Researcher: The target is a YcfA family protein from Archaeoglobales: MSKTLKANKVRKALVKKGFKEKKSRHLKFTLHINGKKQRIWTVMSHSRKDIPIWLQKRMMKQLKFEAEEDFYNFVECPMSYEDYVSYLEKRGYL

The starting binder is a nanobody, numbered sequentially along its chain: QVQLVESGGGLVQAEGSLRLSCLVSGDVSNILSMGWYRQAPGKQREFVARIWDDDTTRYADSVRGRFTISKDNSKKTLYLQMGSLQPEDTAVYYCRLGSGGYYWGQGTQVTVSS

Backbone model:
């Protein structure tokens, strides 16, 4: 399913799911668990209000999602921080 | 209607090799990832390998270095090259596709004799 997503919605979801934002040439979000930086990160543009489909697909892969529905559950809920961490642990990404 | 059809399974001697194929047919859009899972008798289905649409790959520890996942987008086909096969690799191997949601194939039997 293709859909337009607002950048602020995705930024808020990332922060709620344990990602820390760092500004550089792009906005970089890196997952932290118990204060420890993980090797899971994604990037977004400073200037875009909407995230186009091609960037959504890139983010899906960076966040280790295997189907599009996982990403939308991450952004829209019901996936919580604990659900995301469990998802990653069960698949050996952590 | 999307269908995943696995092939290439069979009986092979220990230390042998097999190549599995998974043909994706039907109307599927936005394939994000494809992968292989396996289920040995009396065990739970377990992850083997995955490839994303950008060719990023991931392997279960038990097969890393022995198995290679690949795909051919023009043929809509996923592959698993299995080398250095051991009796413990005996299982039904399933193809799984991730797009808007998830799809499974019906599986192909791999039997490794000692």
């Amino acid at each position: 399913m293709s859909k337009t997503l607002k950048a602020n919605k995705v930024r808020k979801a990332l922060v709620k799911k344990g990602f820390k934002e760092k500004k550089s040439r792009h906005l970089k979000f890196t997952l932290h668990i118990n204060g420890k930086k993980q090797r899971i990160w994604t990037v977004m543009s400073h200037s875009r209000k909407d995230i186009p489909i091609w960037l959504q697909k890139r983010m899906m892969k960076q966040l280790k999602f295997e189907a599009e529905e996982d990403f939308y559950n991450f952004v829209e809920c019901p996936m919580s921080y604990e659900d995301y961490v469990s998802y990653l642990e069960k698949r050996g990404y952590l | 209607q999307v269908q995943l059809v696995e092939s290439g399974g069979g009986l092979v001697q220990a230390e042998g090799s097999l190549r599995l194929s998974c043909l994706v047919s039907g109307d599927v859009s936005n394939i994000l990832s494809m992968g292989w899972y396996r289920q040995a008798p009396g065990k739970q289905r377990e992850f083997v390998a995955r490839i994303w649409d950008d060719d990023t790959t991931r392997y279960a520890d038990s097969v890393r270095g022995r198995f290679t996942i690949s795909k051919d987008n023009s043929k809509k086909t996923l592959y698993l090259q299995m080398g250095s096969l051991q009796p413990e690799d005996t299982a039904v191997y399933y193809c799984r596709l991730g797009s808007g949601g998830y799809y499974w194939g019906q599986g192909t039997q791999v039997t490794v004799s000692s």

Modeller: Every structure and outcome here is a prediction, and none rests on a binding measurement.

Researcher: The first step is D54N in the binder's CDR2, where the aspartate only grazes target K61. What happens?

Modeller: It is predicted to be deleterious, so the starting design remains the parent, the best so far. The variant cannot be placed reliably on the target. The lost negative charge may have complemented that lysine even without close contact.

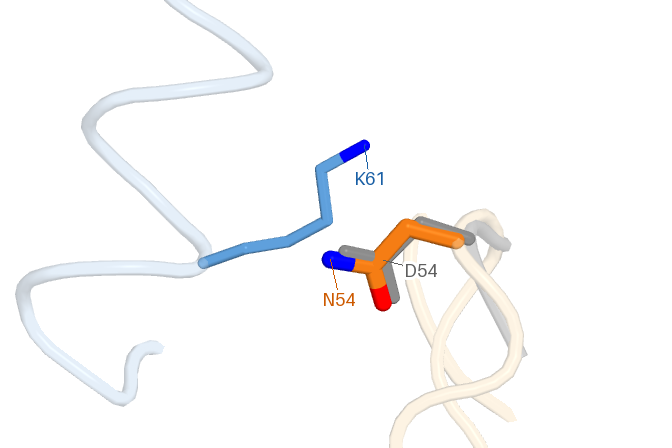
D54N overlaid on the parent's pose near target K61, with the old side chain gray, the new one orange and target residues blue. Throughout, dashed lines are the polar contacts of just the one model drawn; some don't hold up in repeat predictions, and the text doesn't count them.

Researcher: What about G100Y in CDR3? The glycine makes a backbone-to-backbone hydrogen bond with target E69.

Modeller: The variant is predicted to bind more tightly and becomes the parent. Y100 keeps that bond, adds a backbone bond to target E68, and rests against target E69 and Y72. The extra contact plausibly steadies the loop.

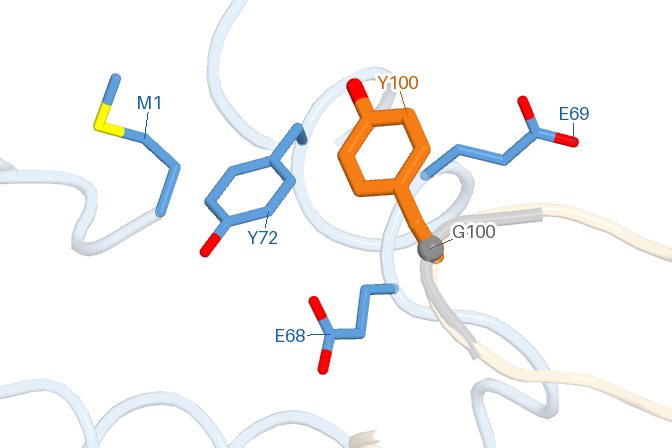
G100Y with target M1, E68, E69 and Y72.

Researcher: Next door is G101L. This glycine lightly brushes target A67 and E69.

Modeller: It is predicted to bind worse and is dropped. Leucine meets target E69, but binder Y100 loses its backbone bond to E68. The bulkier, less flexible residue may shift the loop.

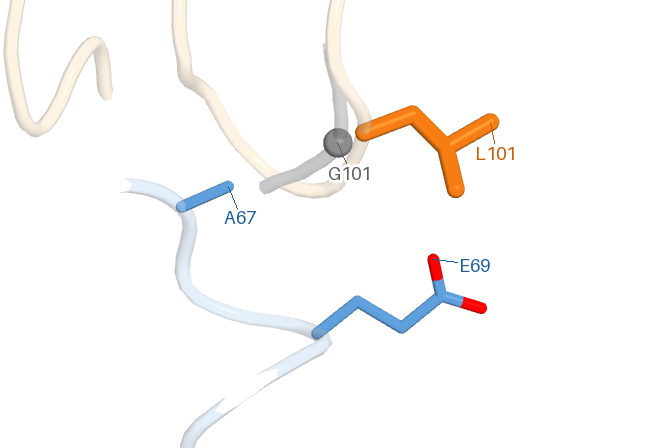
G101L with target A67 and E69.

Researcher: Now R50S+Y102F. In CDR2, R50 forms a salt bridge with target E66. In CDR3, Y102 lies against target E66, A67 and D70, hydrogen bonding to D70.

Modeller: The pair is predicted to be deleterious, and the parent stays. Serine hardly reaches E66, although binder Y37 gains a hydrogen bond to it. Phenylalanine keeps E66 and A67 but, lacking the hydroxyl, loses D70. Either edit could be responsible.

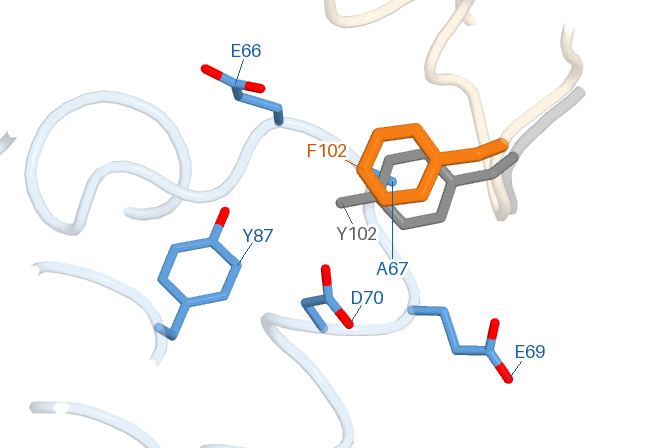
Y102F with target E66, A67, E69, D70 and Y87.

Researcher: And S33H in CDR1? The serine sits against target E66 and hydrogen bonds to its backbone.

Modeller: This is predicted to bind far worse, with no dependable placement, and is discarded. An imidazole ring is probably too large for a spot so close to the target backbone.

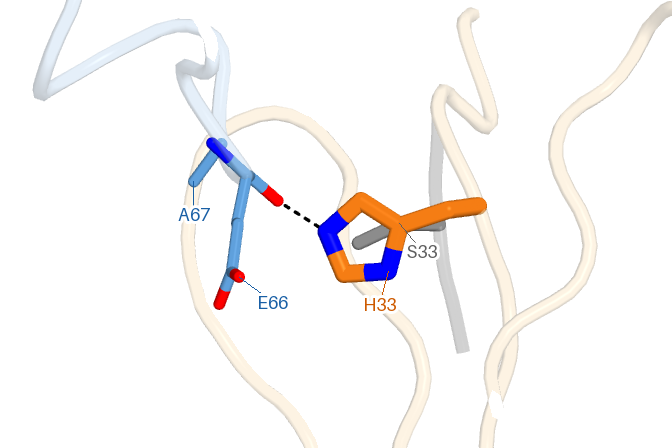
S33H with target E66 and A67.

Researcher: What does R58D do? This CDR2 arginine hydrogen bonds to the backbone of target R91 and leans on Y93.

Modeller: It is predicted to bind more weakly, so arginine stays. Aspartate hydrogen bonds to target Y93 but gives up the R91 backbone, and binder W52 loses its bond to the backbone of target F65. A short carboxylate probably cannot replace a donor that reaches the target's main chain.

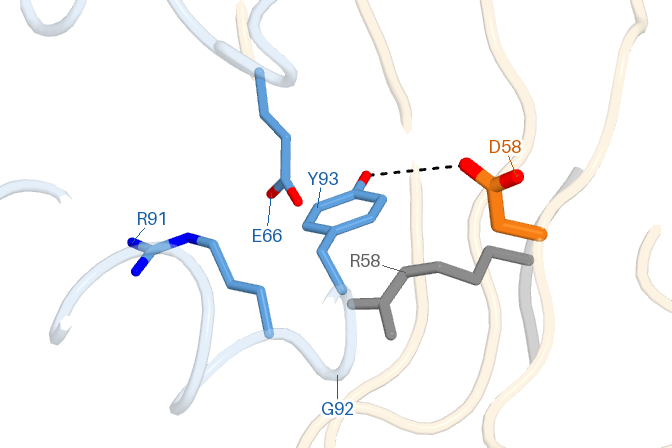
R58D with target E66, R91, G92 and Y93.

Researcher: How about R50K, at the arginine that pairs with target E66?

Modeller: The edit is predicted to be deleterious and is not kept. Lysine preserves the salt bridge, and binder R96 also pairs with E66. The contacts do not explain the decline.

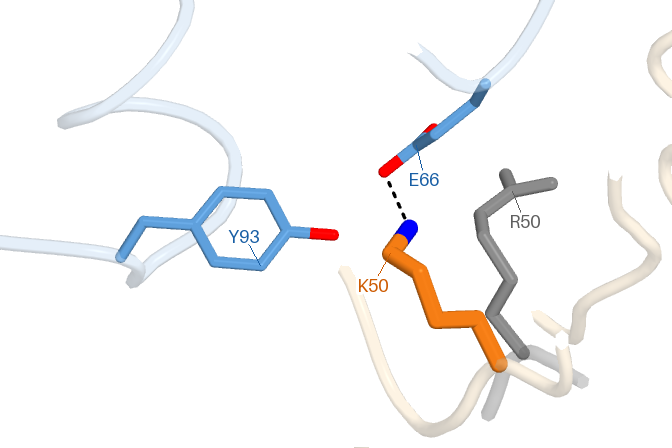
R50K with target E66 and Y93.

Researcher: Then Y100F. The tyrosine has backbone bonds to target E68 and E69, and contacts E69 and Y72.

Modeller: It is predicted to bind much more weakly, so tyrosine remains. No trustworthy arrangement emerges. A purely nonpolar ring may suit this acidic patch poorly, but the hydroxyl had no identified bond, and the size of the drop is unexplained.

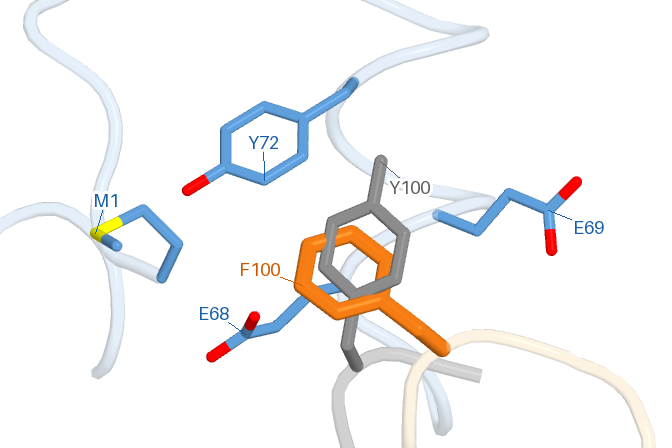
Y100F with target M1, E68, E69 and Y72.

Researcher: Consider W52G+Y102R. In CDR2, W52 touches target K61 and Y93 and bonds to the F65 backbone. Y102 covers target E66 and A67 and bonds to D70.

Modeller: Together they are predicted to be strongly deleterious, and both are dropped. The binding geometry becomes uncertain. Removing both aromatic rings probably costs much of the contact surface, though their shares cannot be separated.

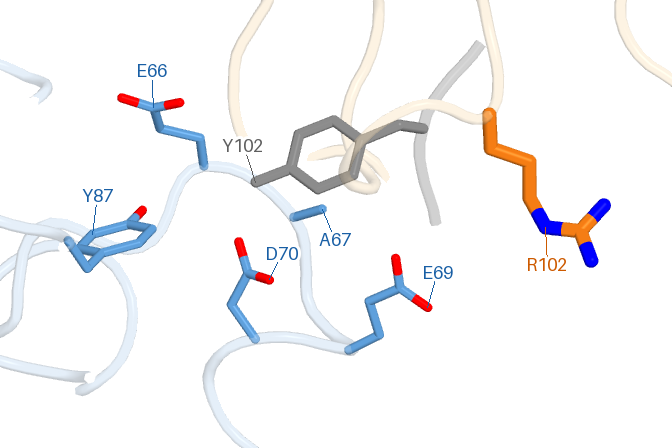
Y102R overlaid on the parent's pose, with target E66, A67, E69, D70 and Y87.

Researcher: What of N30L+R58S? N30 in CDR1 skims target K57 and E68, while R58 engages the target's R91 backbone and Y93.

Modeller: This variant is predicted to bind worse, leaving the parent unchanged. Leucine touches target E68, and serine makes no lasting contact. Binder R50 takes over R91 and Y93, but W52 loses its bond to target F65, and binder L32 and D53 lose close contact with K61. The resemblance to R58D suggests that shortening position 58 unsettles CDR2, though N30L may contribute.

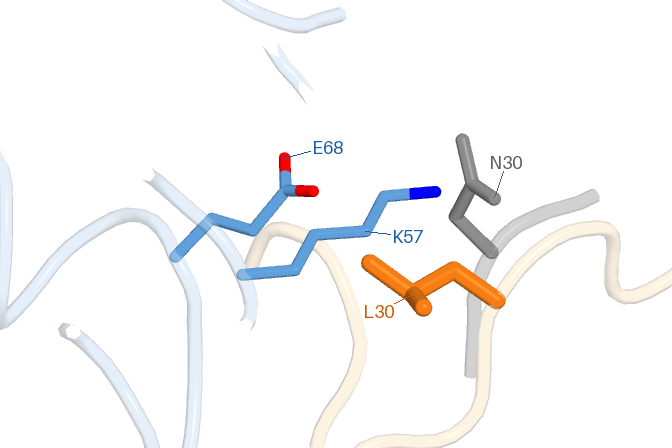
N30L with target K57 and E68.

Researcher: And Y100H, replacing the ring that lies against target E69 and Y72?

Modeller: It is predicted to bind more weakly and is set aside. Histidine retains only the backbone bond to target E69. It may occupy space without supplying the tyrosine's contacts in return.

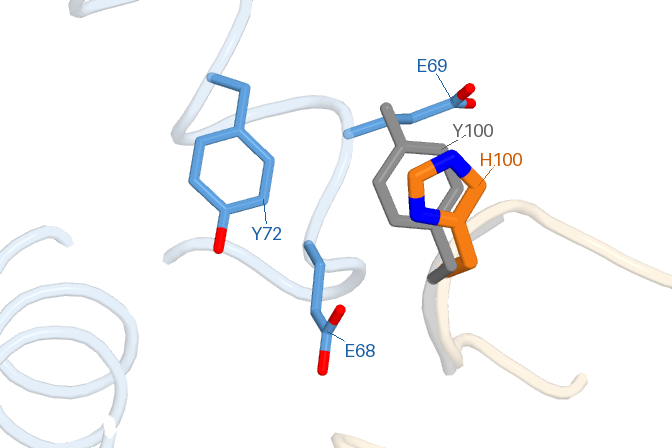
Y100H with target E68, E69 and Y72.

Researcher: Next is R50V, again at the salt bridge to target E66.

Modeller: It is predicted to bind far more tightly and becomes the parent. Valine still touches E66, without a salt bridge. In the binder's framework, Y37 now hydrogen bonds to target E66 and R91, and F47 meets R91, while W52 leaves target Y93. A compact side chain probably lets the framework approach, which long arginine and lysine would hinder. Serine also allowed the bond from Y37 to E66, but it hardly touched E66 itself and came with Y102F.

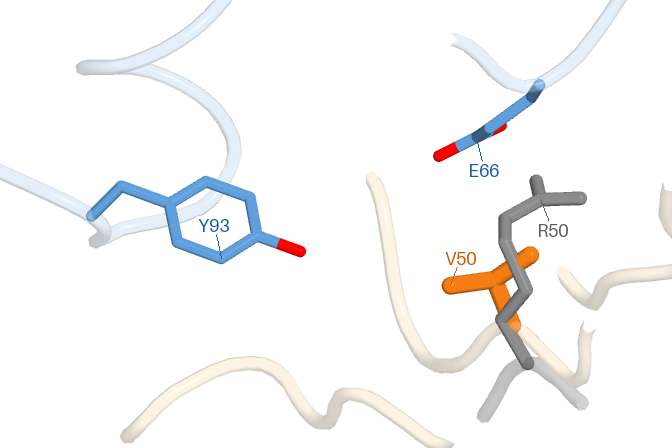
R50V with target E66 and Y93.

Researcher: What about W52Y? The tryptophan now lies against target K61 and K64, still bonded to the F65 backbone.

Modeller: The variant is predicted to bind far worse, so tryptophan stays. Tyrosine touches target K61, F65 and E66 and bonds to the backbones of K64 and F65. Those contacts do not account for the loss, though the broader indole may fit the lysines' hydrocarbon stems better.

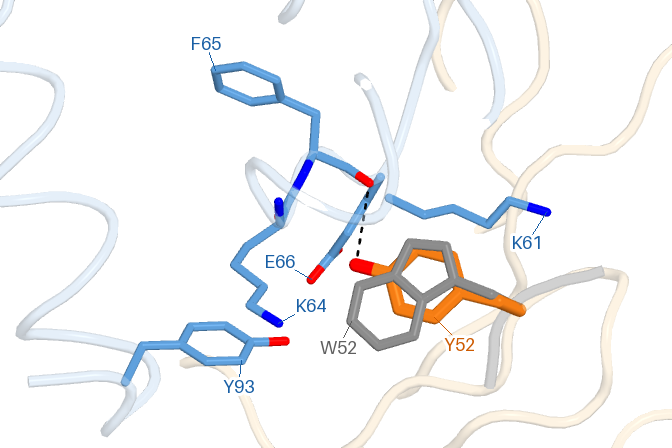
W52Y with target K61, K64, F65, E66 and Y93.

Researcher: Y100G restores the original glycine, where tyrosine contacts target E68, E69 and Y72. How does it fare?

Modeller: It is predicted to be neutral, and the parent keeps Y100. Glycine holds only the backbone bond to target E69, while binder W52 gains contact with target E66 and Y102 with E69. The tyrosine's earlier advantage seems to depend on context, perhaps mattering less once the framework is engaged.

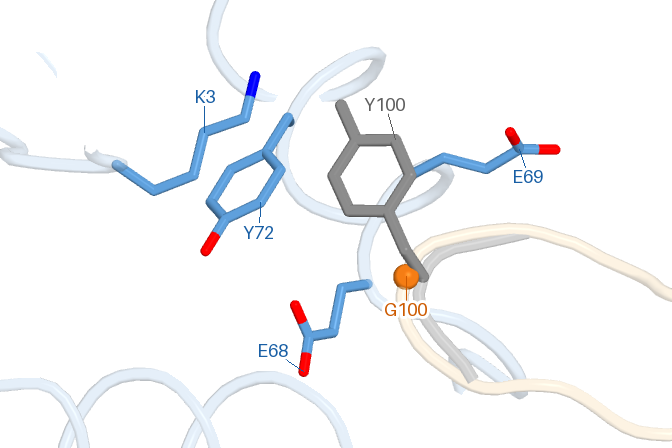
Y100G with target K3, E68, E69 and Y72.

Researcher: Now R58H+S99D. R58 currently bonds to the backbones of target R91 and G92 and touches Y93. In CDR3, S99 has a backbone-to-backbone bond with target E68.

Modeller: The pair is predicted to be beneficial, and both edits enter the parent. Histidine keeps the R91 bond and Y93 contact, a combination aspartate and serine did not manage, but loses G92. D99 keeps the E68 backbone bond. Less positive charge near target R91 might help, but the contacts show no clear gain, and neither edit can be credited alone.

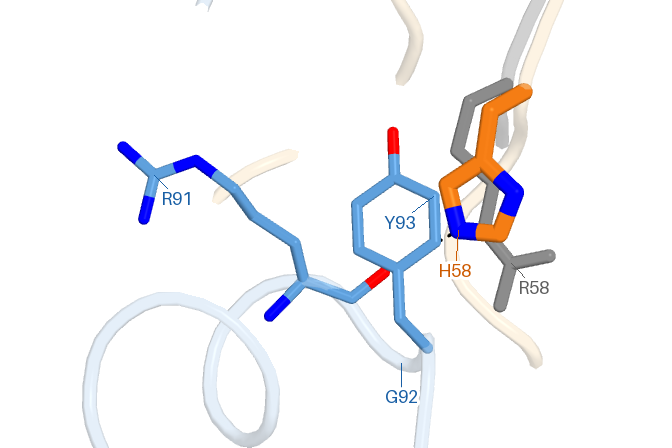
R58H with target R91, G92 and Y93.

Researcher: And Y100R? The tyrosine still has its backbone bonds to target E68 and E69 and its contact with E69 and Y72.

Modeller: This is predicted to bind about as well as the parent, which is retained. Arginine keeps the E69 backbone bond and reaches target M1, without forming a salt bridge to the nearby glutamates. As with glycine, the tyrosine's contacts appear dispensable in this setting.

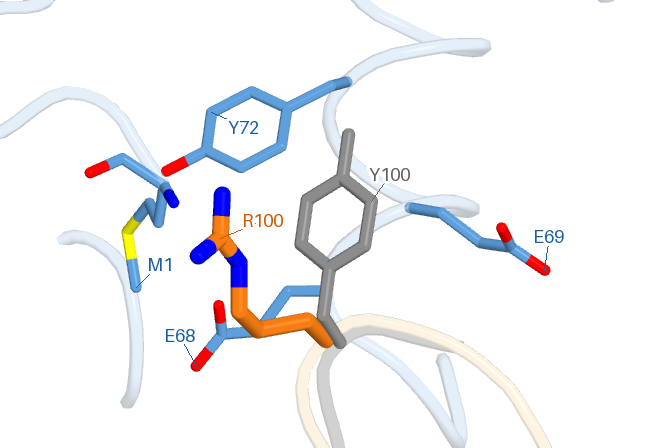
Y100R with target M1, E68, E69 and Y72.

Researcher: What does L32E do? This CDR1 leucine nestles among target M60, K61, E66 and A67.

Modeller: It is predicted to be strongly deleterious and is not carried forward. Glutamate leaves that site for a salt bridge with target K57. Binder W52 loses target K64 and F65, and Y37 loses its bond to R91. A charged group probably cannot replace leucine's hydrophobic fit, and the surrounding interface shifts.

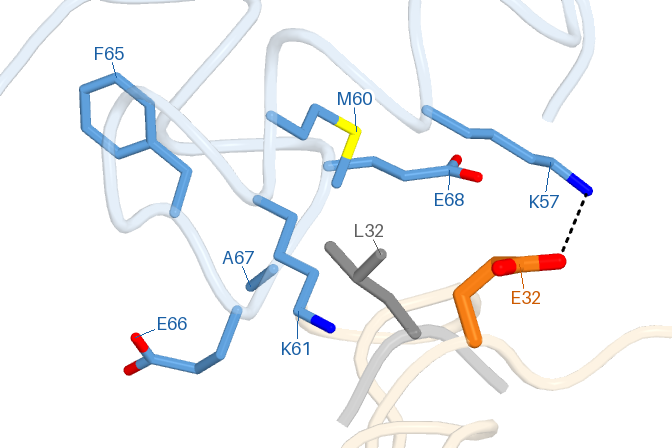
L32E with target K57, M60, K61, F65, E66, A67 and E68.

Researcher: Which design comes out best overall?

Modeller: The one carrying R50V+R58H+S99D+G100Y. It is predicted to bind far better than the start, with a confidently modelled interface: QVQLVESGGGLVQAEGSLRLSCLVSGDVSNILSMGWYRQAPGKQREFVAVIWDDDTTHYADSVRGRFTISKDNSKKTLYLQMGSLQPEDTAVYYCRLGDYGYYWGQGTQVTVSS

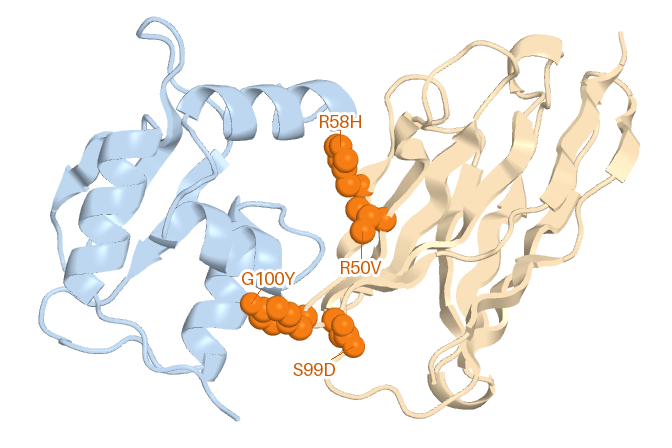
The whole final complex, with the target pale blue, the binder pale orange and side chains that differ from the start as orange spheres.

Researcher: What does this target want from a binder?

Modeller: The predictions favor a close fit around the target loop from K64 to A67 and its flanking helices. Target E66 is central, met by a small serine at binder position 33, a compact valine at 50, a hydrogen bond from Y37 and a salt bridge from R96. Binder position 32 suits a hydrophobic leucine against target M60, and 52 suits tryptophan against K61 and K64. Acidic binder residues D53 and D54 complement target K61.

Toward the target's C-terminus, binder Y37 and F47 meet R91, and position 58 seems to need a donor that reaches the R91 backbone while touching Y93. In CDR3, the favored design has backbone bonds from positions 99 and 100 to target E68 and E69, glycine at 101, and Y102 bonded to target D70. Tyrosine suits position 100, though glycine and arginine match it in later parents.

The predictions argue against glutamate at binder position 32, added bulk at 33 or 101, long cations at 50, smaller residues at 52, asparagine at 54, aspartate at 58, and phenylalanine or histidine at 100. Here, a salt bridge can be worth less than the fit it displaces.